Designing a minibinder against a Weissella DUF956 protein

The target is a DUF956 family protein from Weissella, and the sequence used here may be a single domain of it. Its binding site spans several strands, their connecting loops and neighboring helices, mixing hydrophobic side chains with basic ones.

Target sequence: MAQETKQPELKAPANALLSPVNIQPGYLFYGTKGIEFRSNKGGYIIVPWEQVEYVSLEIILNVYYRGIIIKIKPNQKVSAGQPDMSGRTLEFVGGKPKRALPILQEHLAPDQIRHRLGVFARRKAKKS

Starting minibinder, 86 residues: GEEELKELMAALEAAGKSIDPDNLKDFMNFYVLFKKTLEMTIKIAKEKGEEPDPDLVGDLKEGMSSVLQDISDAEREELMAYAAAQ

Predicted starting complex, target first:
Amino acid sequence: MAQETKQPELKAPANALLSPVNIQPGYLFYGTKGIEFRSNKGGYIIVPWEQVEYVSLEIILNVYYRGIIIKIKPNQKVSAGQPDMSGRTLEFVGGKPKRALPILQEHLAPDQIRHRLGVFARRKAKKS
Amino acid sequence: GEEELKELMAALEAAGKSIDPDNLKDFMNFYVLFKKTLEMTIKIAKEKGEEPDPDLVGDLKEGMSSVLQDISDAEREELMAYAAAQ
């Protein structure tokens, strides 16, 4: 069914953490067909909702959403002009995850939406 | 003391429930709460002759850093001036 509007449901500043030394500032766009990251330098990554294995919202002290992690399903169809992102984990700082949550809930099953504790809280949980 | 820390943690929790930060004032509020909670955590540990909980200290510092990453350079300068006056 065709959508009448192409405006994203949410546009949010975000930094893509492509490697420890390659951080790309840009914007996350949460739309009816998926999640798109557009780098300020012109690159982009598109993840259709059906290719999302899960999304993890990183939260600090249960009070402050730090970012969003997107896990892409393995063996996905690669669109022309896009890199093969199958099985990859994309990490973003920012992206307004709290405001994104109801949009994620509209497109993903509850077990596809995770909340990931900060690094130090994860260490403490493993010790118990 | 420990009652002040409880009040700061409660304020943080209340802010997290009620605020989706979208303007500089919201970001300043979270930053100052993280900072004050960190300072109180360290103060209480010193008063007891103990090291502060490294997991809590780490999380509070990460919160401060995350707020700074969510705003522009100009906003960061304004926030830091505000926080120093608190």
């Amino acid at each position: 069914m065709a959508q009448e509007t192409k405006q994203p449901e949410l546009k949010a500043p975000a930094n893509a953490l492509l490697s420890p030394v390659n951080i790309q500032p840009g914007y996350l766009f949460y739309g009816t067909k998926g999640i798109e990251f557009r780098s300020n330098k012109g690159g982009y990554i598109i993840v259709p909702w059906e290719q999302v294995e899960y999304v993890s919202l990183e939260i600090i002290l249960n009070v402050y959403y730090r970012g969003i992690i997107i896990k892409i399903k393995p063996n996905q169809k690669v669109s022309a002009g896009q890199p093969d992102m199958s099985g990859r984990t994309l990490e973003f700082v920012g992206g307004k995850p709290k405001r994104a949550l109801p949009i994620l809930q509209e497109h993903l099953a509850p077990d596809q939406i995770r909340h990931r504790l900060g690094v130090f809280a994860r260490r403490k949980a493993k010790k118990s | 003391g420990e009652e002040e820390l409880k009040e700061l943690m409660a304020a943080l929790e209340a802010a997290g429930k009620s605020i989706d930060p979208d303007n500089l004032k919201d970001f300043m509020n979270f930053y100052v709460l993280f900072k004050k909670t960190l300072e109180m955590t360290i103060k209480i540990a010193k008063e007891k002759g103990e090291e502060p909980d490294p997991d809590l200290v780490g999380d509070l510092k990460e919160g401060m850093s995350s707020v700074l990453q969510d705003i522009s350079d100009a906003e960061r300068e304004e926030l830091m001036a505000y926080a120093a006056a608190q």

Every structure and outcome here is computed, with no binding measurements behind it. Each mutant is built on and compared with the working design, the best sequence up to that point. Swaps are always in the binder.

We begin with E13R, in the binder's first helix, where glutamate rests against target V63. Predicted affinity falls. The mutant has no reliable docked pose, so its contacts are unknown, but a long, positive side chain may be a poor match for a site already rich in lysine and arginine.

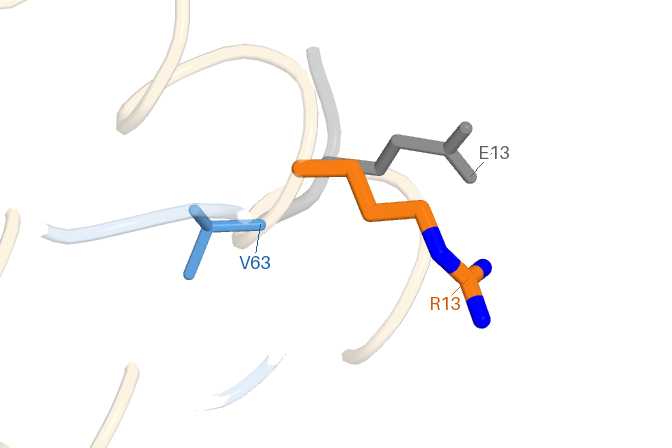
E13R beside target V63, with the mutant overlaid on the earlier pose, the old side chain gray, the new one orange and the target's residues blue. Throughout, dashed lines are the polar contacts of just the one model drawn; a bond that most other predictions lack is treated as absent in the text.

L60R changes a leucine in the third helix that lies against target L61. This mutant underperforms in silico and cannot be placed with confidence. Putting a charge into a contact between leucines is probably costly.

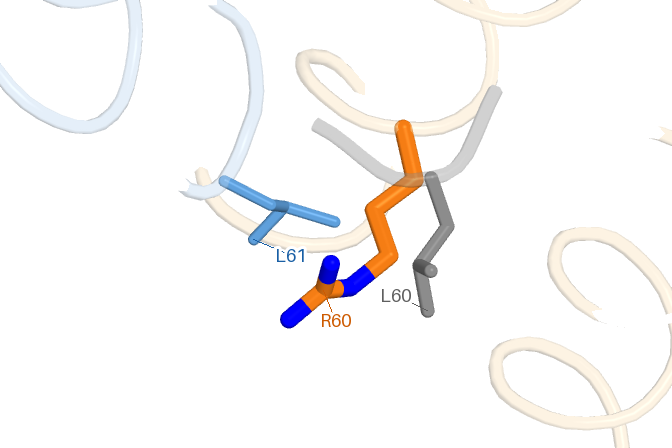
L60R near target L61, overlaid on the earlier pose.

Back in the first helix, L12F replaces a leucine that only grazes target V63. The swap is expected to reduce affinity. No clear binding mode emerges, and such a marginal contact does little to explain why.

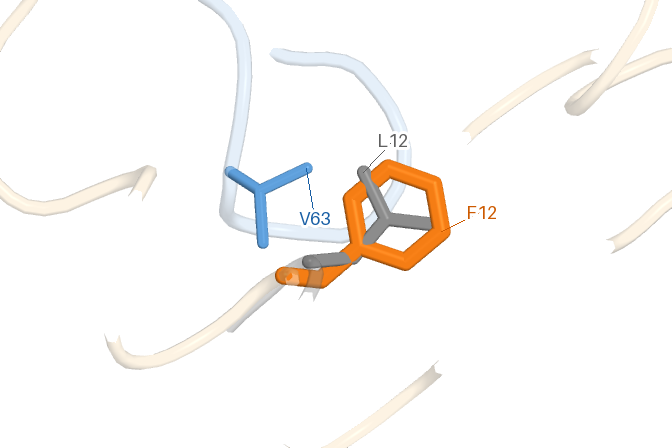
L12F near target V63, overlaid on the earlier pose.

F30M+E62L+G63A+S66K spans the second and third helices. Binder F30 leans on target Y64, E62 touches target I60 and forms a salt bridge with R66, G63 skims I60, and S66 meets Y64 and R66. Predicted affinity decreases, and the pose is uncertain. A lysine beside target R66 could be unfavorable, though the swaps cannot be judged separately.

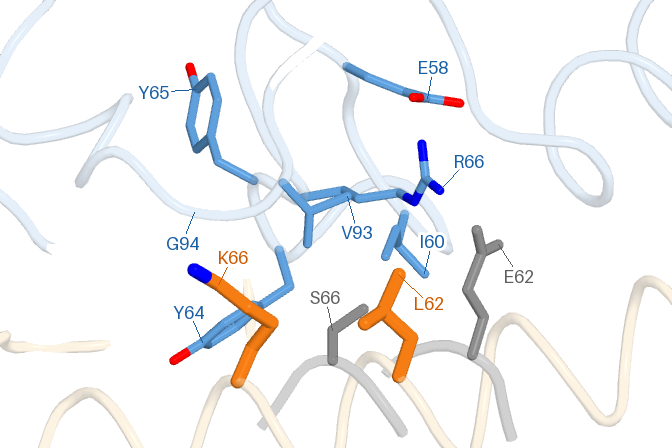
S66K and E62L with target I60, Y64, R66 and their neighbors.

In F30L+P54T+L60F+V67Y, binder F30 and V67 start against target Y64 and L60 against target L61, while P54 has no lasting contact. Predicted affinity falls sharply. There is no dependable pose; resizing several hydrophobic side chains at once may spoil their fit.

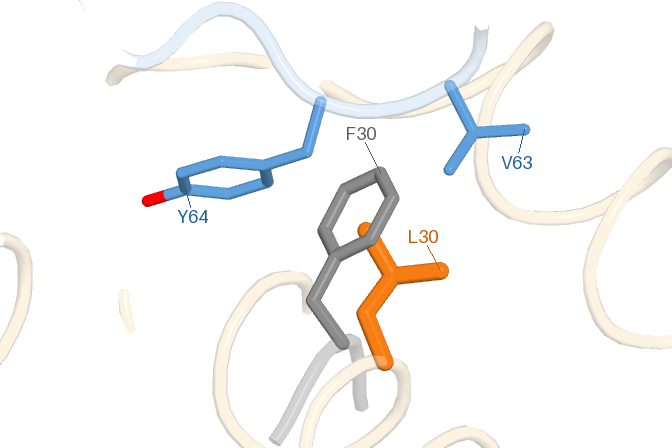
F30L by target V63 and Y64, overlaid on the earlier pose.

D59E lengthens an aspartate in the third helix that sits against target L61. The mutant outperforms in silico and becomes the working design. The glutamate hydrogen-bonds to the backbone of target L61, F120 and A121, and also contacts G118. The extra methylene probably lets the carboxylate reach backbone NH groups, tying the L61 loop and the F120 helix to a single binder residue.

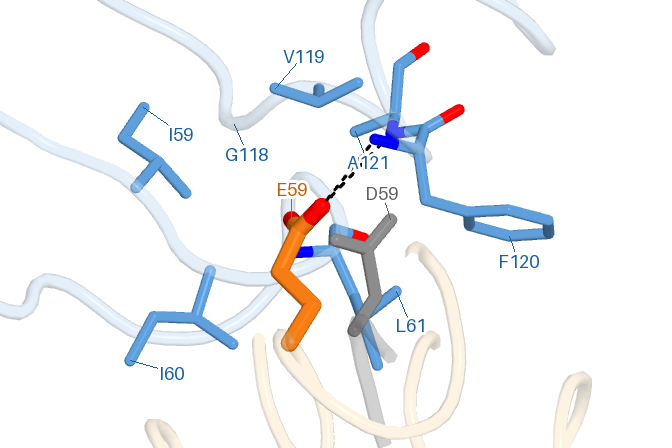
D59E among target L61, G118, F120 and A121.

S66L replaces the third-helix serine, which now contacts target Y64. Predicted affinity decreases steeply. The leucine touches both Y64 and R66, but binder I19 and F27 lose Y64, and binder D22 loses its salt bridge to target K96. Added bulk seems to shift the binder, buying a local contact at the expense of distant ones.

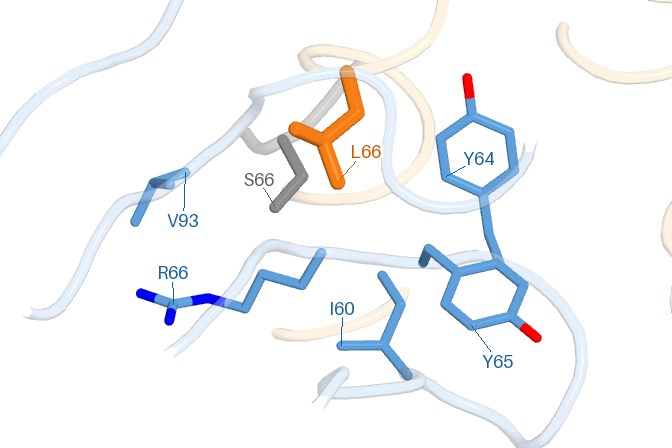
S66L beside target Y64 and R66.

A11E+E13Q+S66L+Q69S combines that leucine with other swaps. Binder A11 has no regular partner, E13 meets target V63, S66 meets Y64, and Q69 brushes V93. The combination is expected to reduce affinity greatly, and it yields no trustworthy pose. S66L is a plausible contributor, given its result alone.

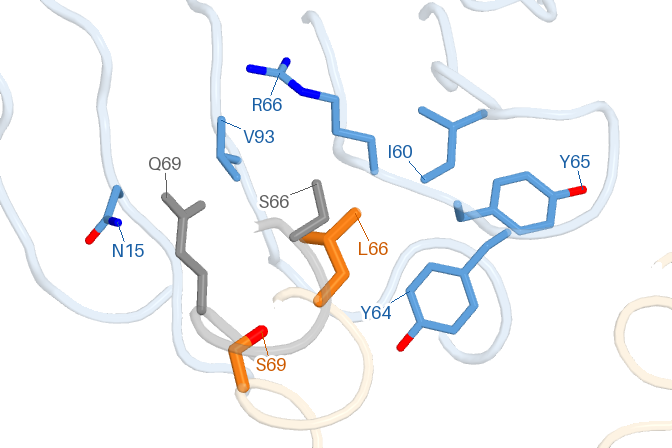
S66L and Q69S with target N15, Y64, R66 and V93.

Next comes M9L+D55S+E62D+G63Q. Binder M9 lightly touches target F120 and K124, and D55 lies against V119 and F120 while pairing with R123. Binder E62 contacts I60 and pairs with R66, and G63 skims I60. The mutant underperforms badly in silico, with its placement unresolved. Removing the charge that faces R123 and crowding I60 are both possible causes.

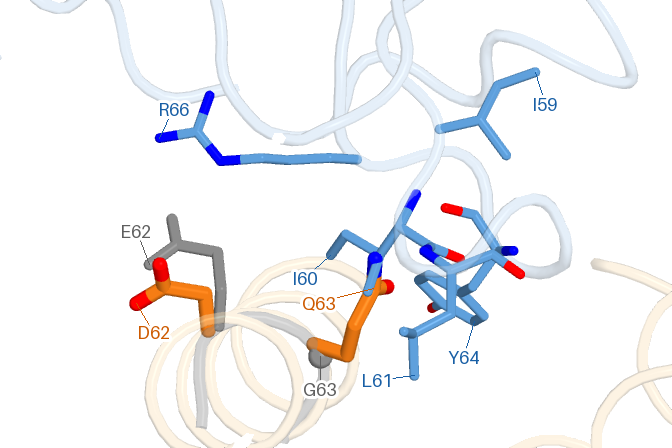
G63Q and E62D near target I60 and R66, overlaid on the earlier pose.

D70E extends a third-helix aspartate that hydrogen-bonds to target Y64. Predicted affinity falls a long way. No convincing pose remains, perhaps because the longer side chain cannot keep that bond with the binder seated as it is.

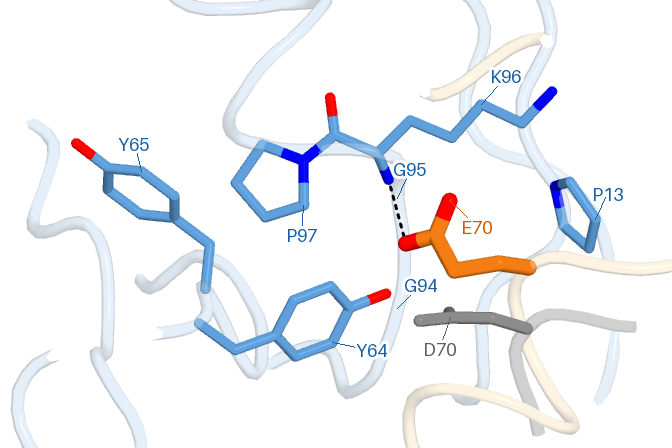
D70E with target Y64, G94, G95 and K96.

G63A adds just a methyl group where the third helix passes target I60. A large decrease in predicted affinity follows. Alanine still only grazes I60, while binder F30 loses target V63 and F34 loses I60. Alanine usually favors a helix, but here glycine probably allows the close approach that those rings need.

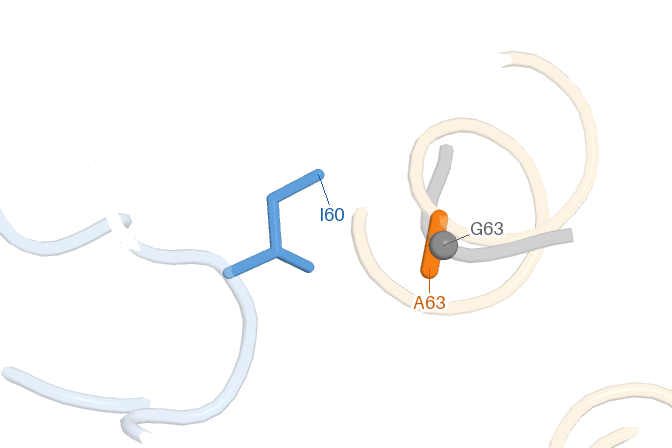
G63A next to target I60.

E13Q removes the charge from the glutamate beside target V63 while keeping its size. On its own, the swap is expected to reduce affinity substantially. The pose is again unsettled. Weaker attraction to the basic site could contribute, but the V63 contact does not explain it.

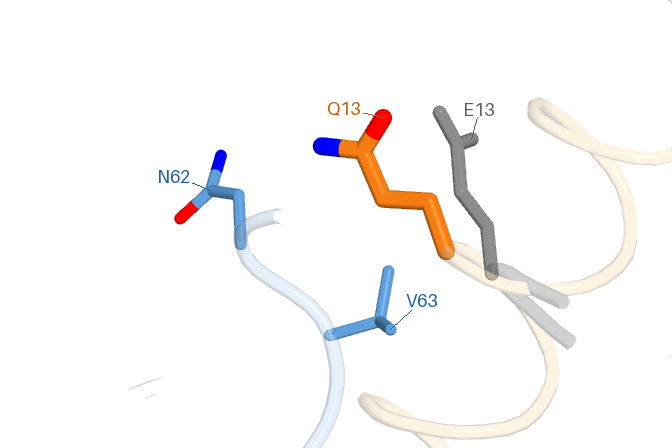
E13Q by target N62 and V63.

E59Y puts a ring in place of the glutamate bonded to the backbone of target L61, F120 and A121. This mutant underperforms heavily in silico and finds no well-defined position. Tyrosine is bulky and presumably cannot reproduce the carboxylate's hydrogen bonds.

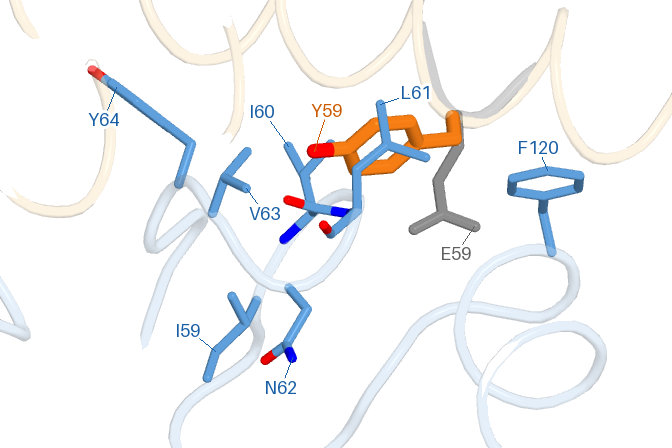
E59Y near target I60, L61 and F120, overlaid on the earlier pose.

F30G+F34Y+L60M+V67F reworks the hydrophobic face. Binder F30 covers target V63 and Y64, F34 spans those along with I60 and L61, L60 meets L61, and V67 meets Y64. Predicted affinity decreases drastically, without a credible pose. Glycine could leave a cavity and weaken the second helix, but no single swap can be blamed.

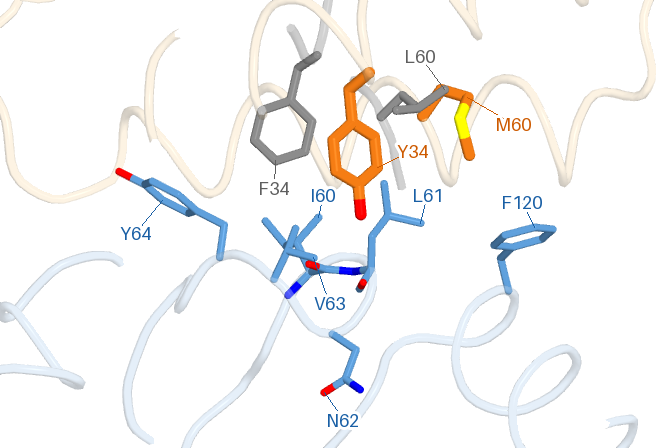
F34Y and L60M with target I60, L61, V63 and Y64, overlaid on the earlier pose.

E59S shortens the glutamate that links the backbone of target L61 to that of F120 and A121. Predicted affinity falls markedly, and the docking is unreliable. Serine can hydrogen-bond but likely lacks the reach. Together with aspartate and tyrosine, it suggests that both length and a carboxylate matter here.

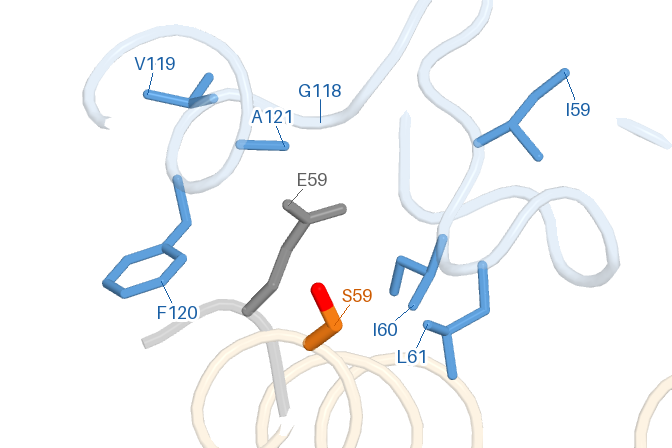
E59S with target L61, G118, F120 and A121.

V67L enlarges the third-helix valine that touches target Y64. It is expected to reduce affinity by a wide margin. With no firm pose to inspect, we can only infer that space is tight, which would also fit the combinations carrying tyrosine or phenylalanine here.

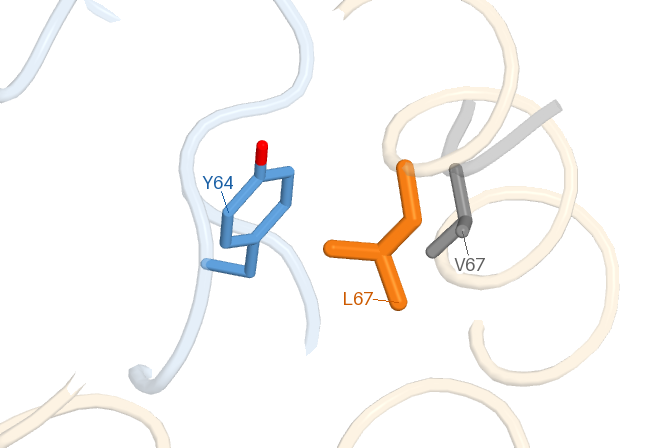
V67L beside target Y64.

Now consider M9W+E13Q+I19F+D70E. Binder M9 lightly touches target F120 and K124, E13 meets V63, the loop residue I19 lies against Y64 and K98, and D70 hydrogen-bonds to Y64. Predicted affinity rises, and all these swaps enter the working design.

The tryptophan rests on target L61, F120 and K124. Binder Q13 just brushes L61 and V63, and F19 contacts Y64. Binder E70 keeps the bond to Y64, reaches V93 and hydrogen-bonds to the G94 backbone. Elsewhere, binder S66 gains a hydrogen bond to target R66, while it and F27 leave Y64. Since E13Q and D70E each fare much worse alone, their effects appear to depend on context. The new rings may seat the binder in a way that accommodates them, although neither ring is tested alone.

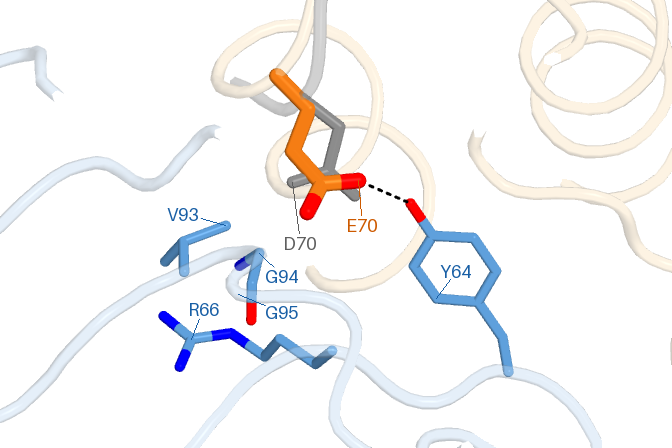
D70E with target Y64, V93 and G94, with the old binder overlaid on the new pose.

E62Q neutralizes the third-helix glutamate that contacts target I60 and forms a salt bridge with R66. Predicted affinity increases, and the swap is carried forward. Glutamine keeps the packing against both residues without the bridge. A neutral amide may be cheaper to bury beside I60, though the contacts alone do not account for the gain.

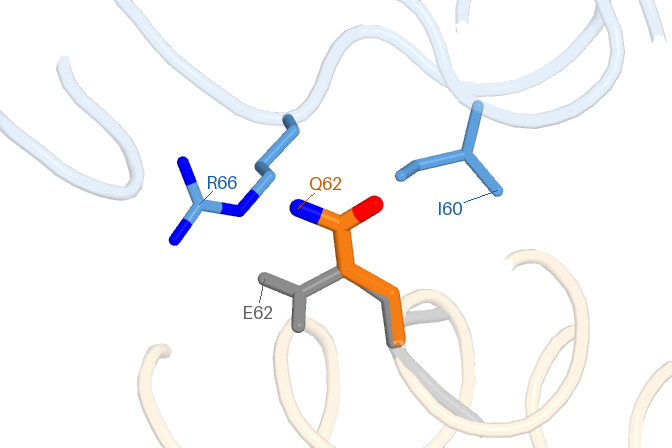
E62Q next to target I60 and R66.

F30Y adds a hydroxyl to the second-helix ring lying over target V63 and Y64. The mutant underperforms severely in silico and has no stable predicted placement. The hydroxyl may find neither room nor a polar partner there.

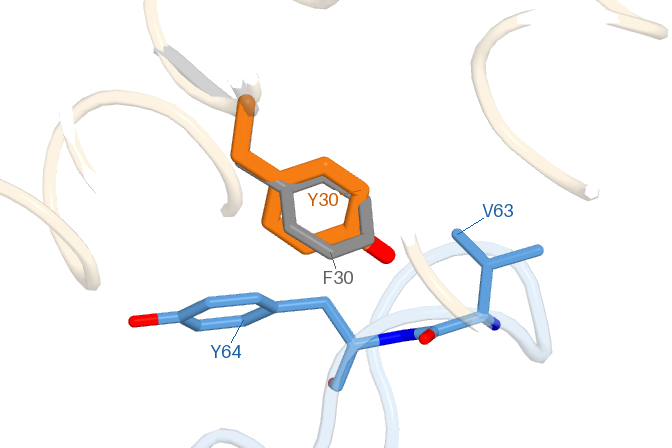
F30Y by target V63 and Y64, overlaid on the earlier pose.

The best design overall carries M9W+E13Q+I19F+D59E+E62Q+D70E. It far outperforms the starting binder in silico, and its interface is modelled with confidence.

Final sequence: GEEELKELWAALQAAGKSFDPDNLKDFMNFYVLFKKTLEMTIKIAKEKGEEPDPDLVGELKQGMSSVLQEISDAEREELMAYAAAQ

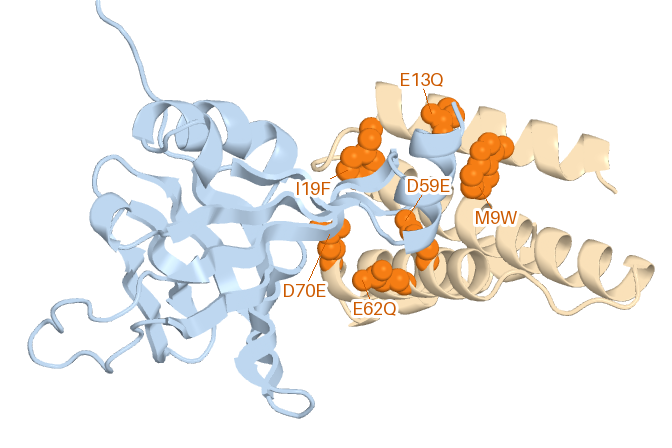
The final complex, with the target pale blue, the binder pale orange and the side chains that differ from the start as orange spheres.

What does this target want? The predictions favor a closely fitted hydrophobic face over target I60, L61, V63 and Y64, supplied by binder F30, F34, L60 and V67. Binder F19 adds to the cover on Y64, and W9 spans L61 and F120, though support for these rings comes only from a combination.

For polar contacts, they favor glutamate at binder position 59, reaching the backbone of target L61 and F120, and neutral glutamine at 62 against I60 and R66. Glutamate at 70 links target Y64 and G94, but is favored only with its companion swaps. Around the edge, binder D20 and D22 pair with target R99, D22 also with K96, and D53 and D55 with R123.

Finally, the predictions favor keeping binder G63, S66 and V67 small. They argue against arginine at binder positions 13 and 60, phenylalanine at 12, a hydroxyl on the ring at 30, and a shorter or aromatic side chain at 59.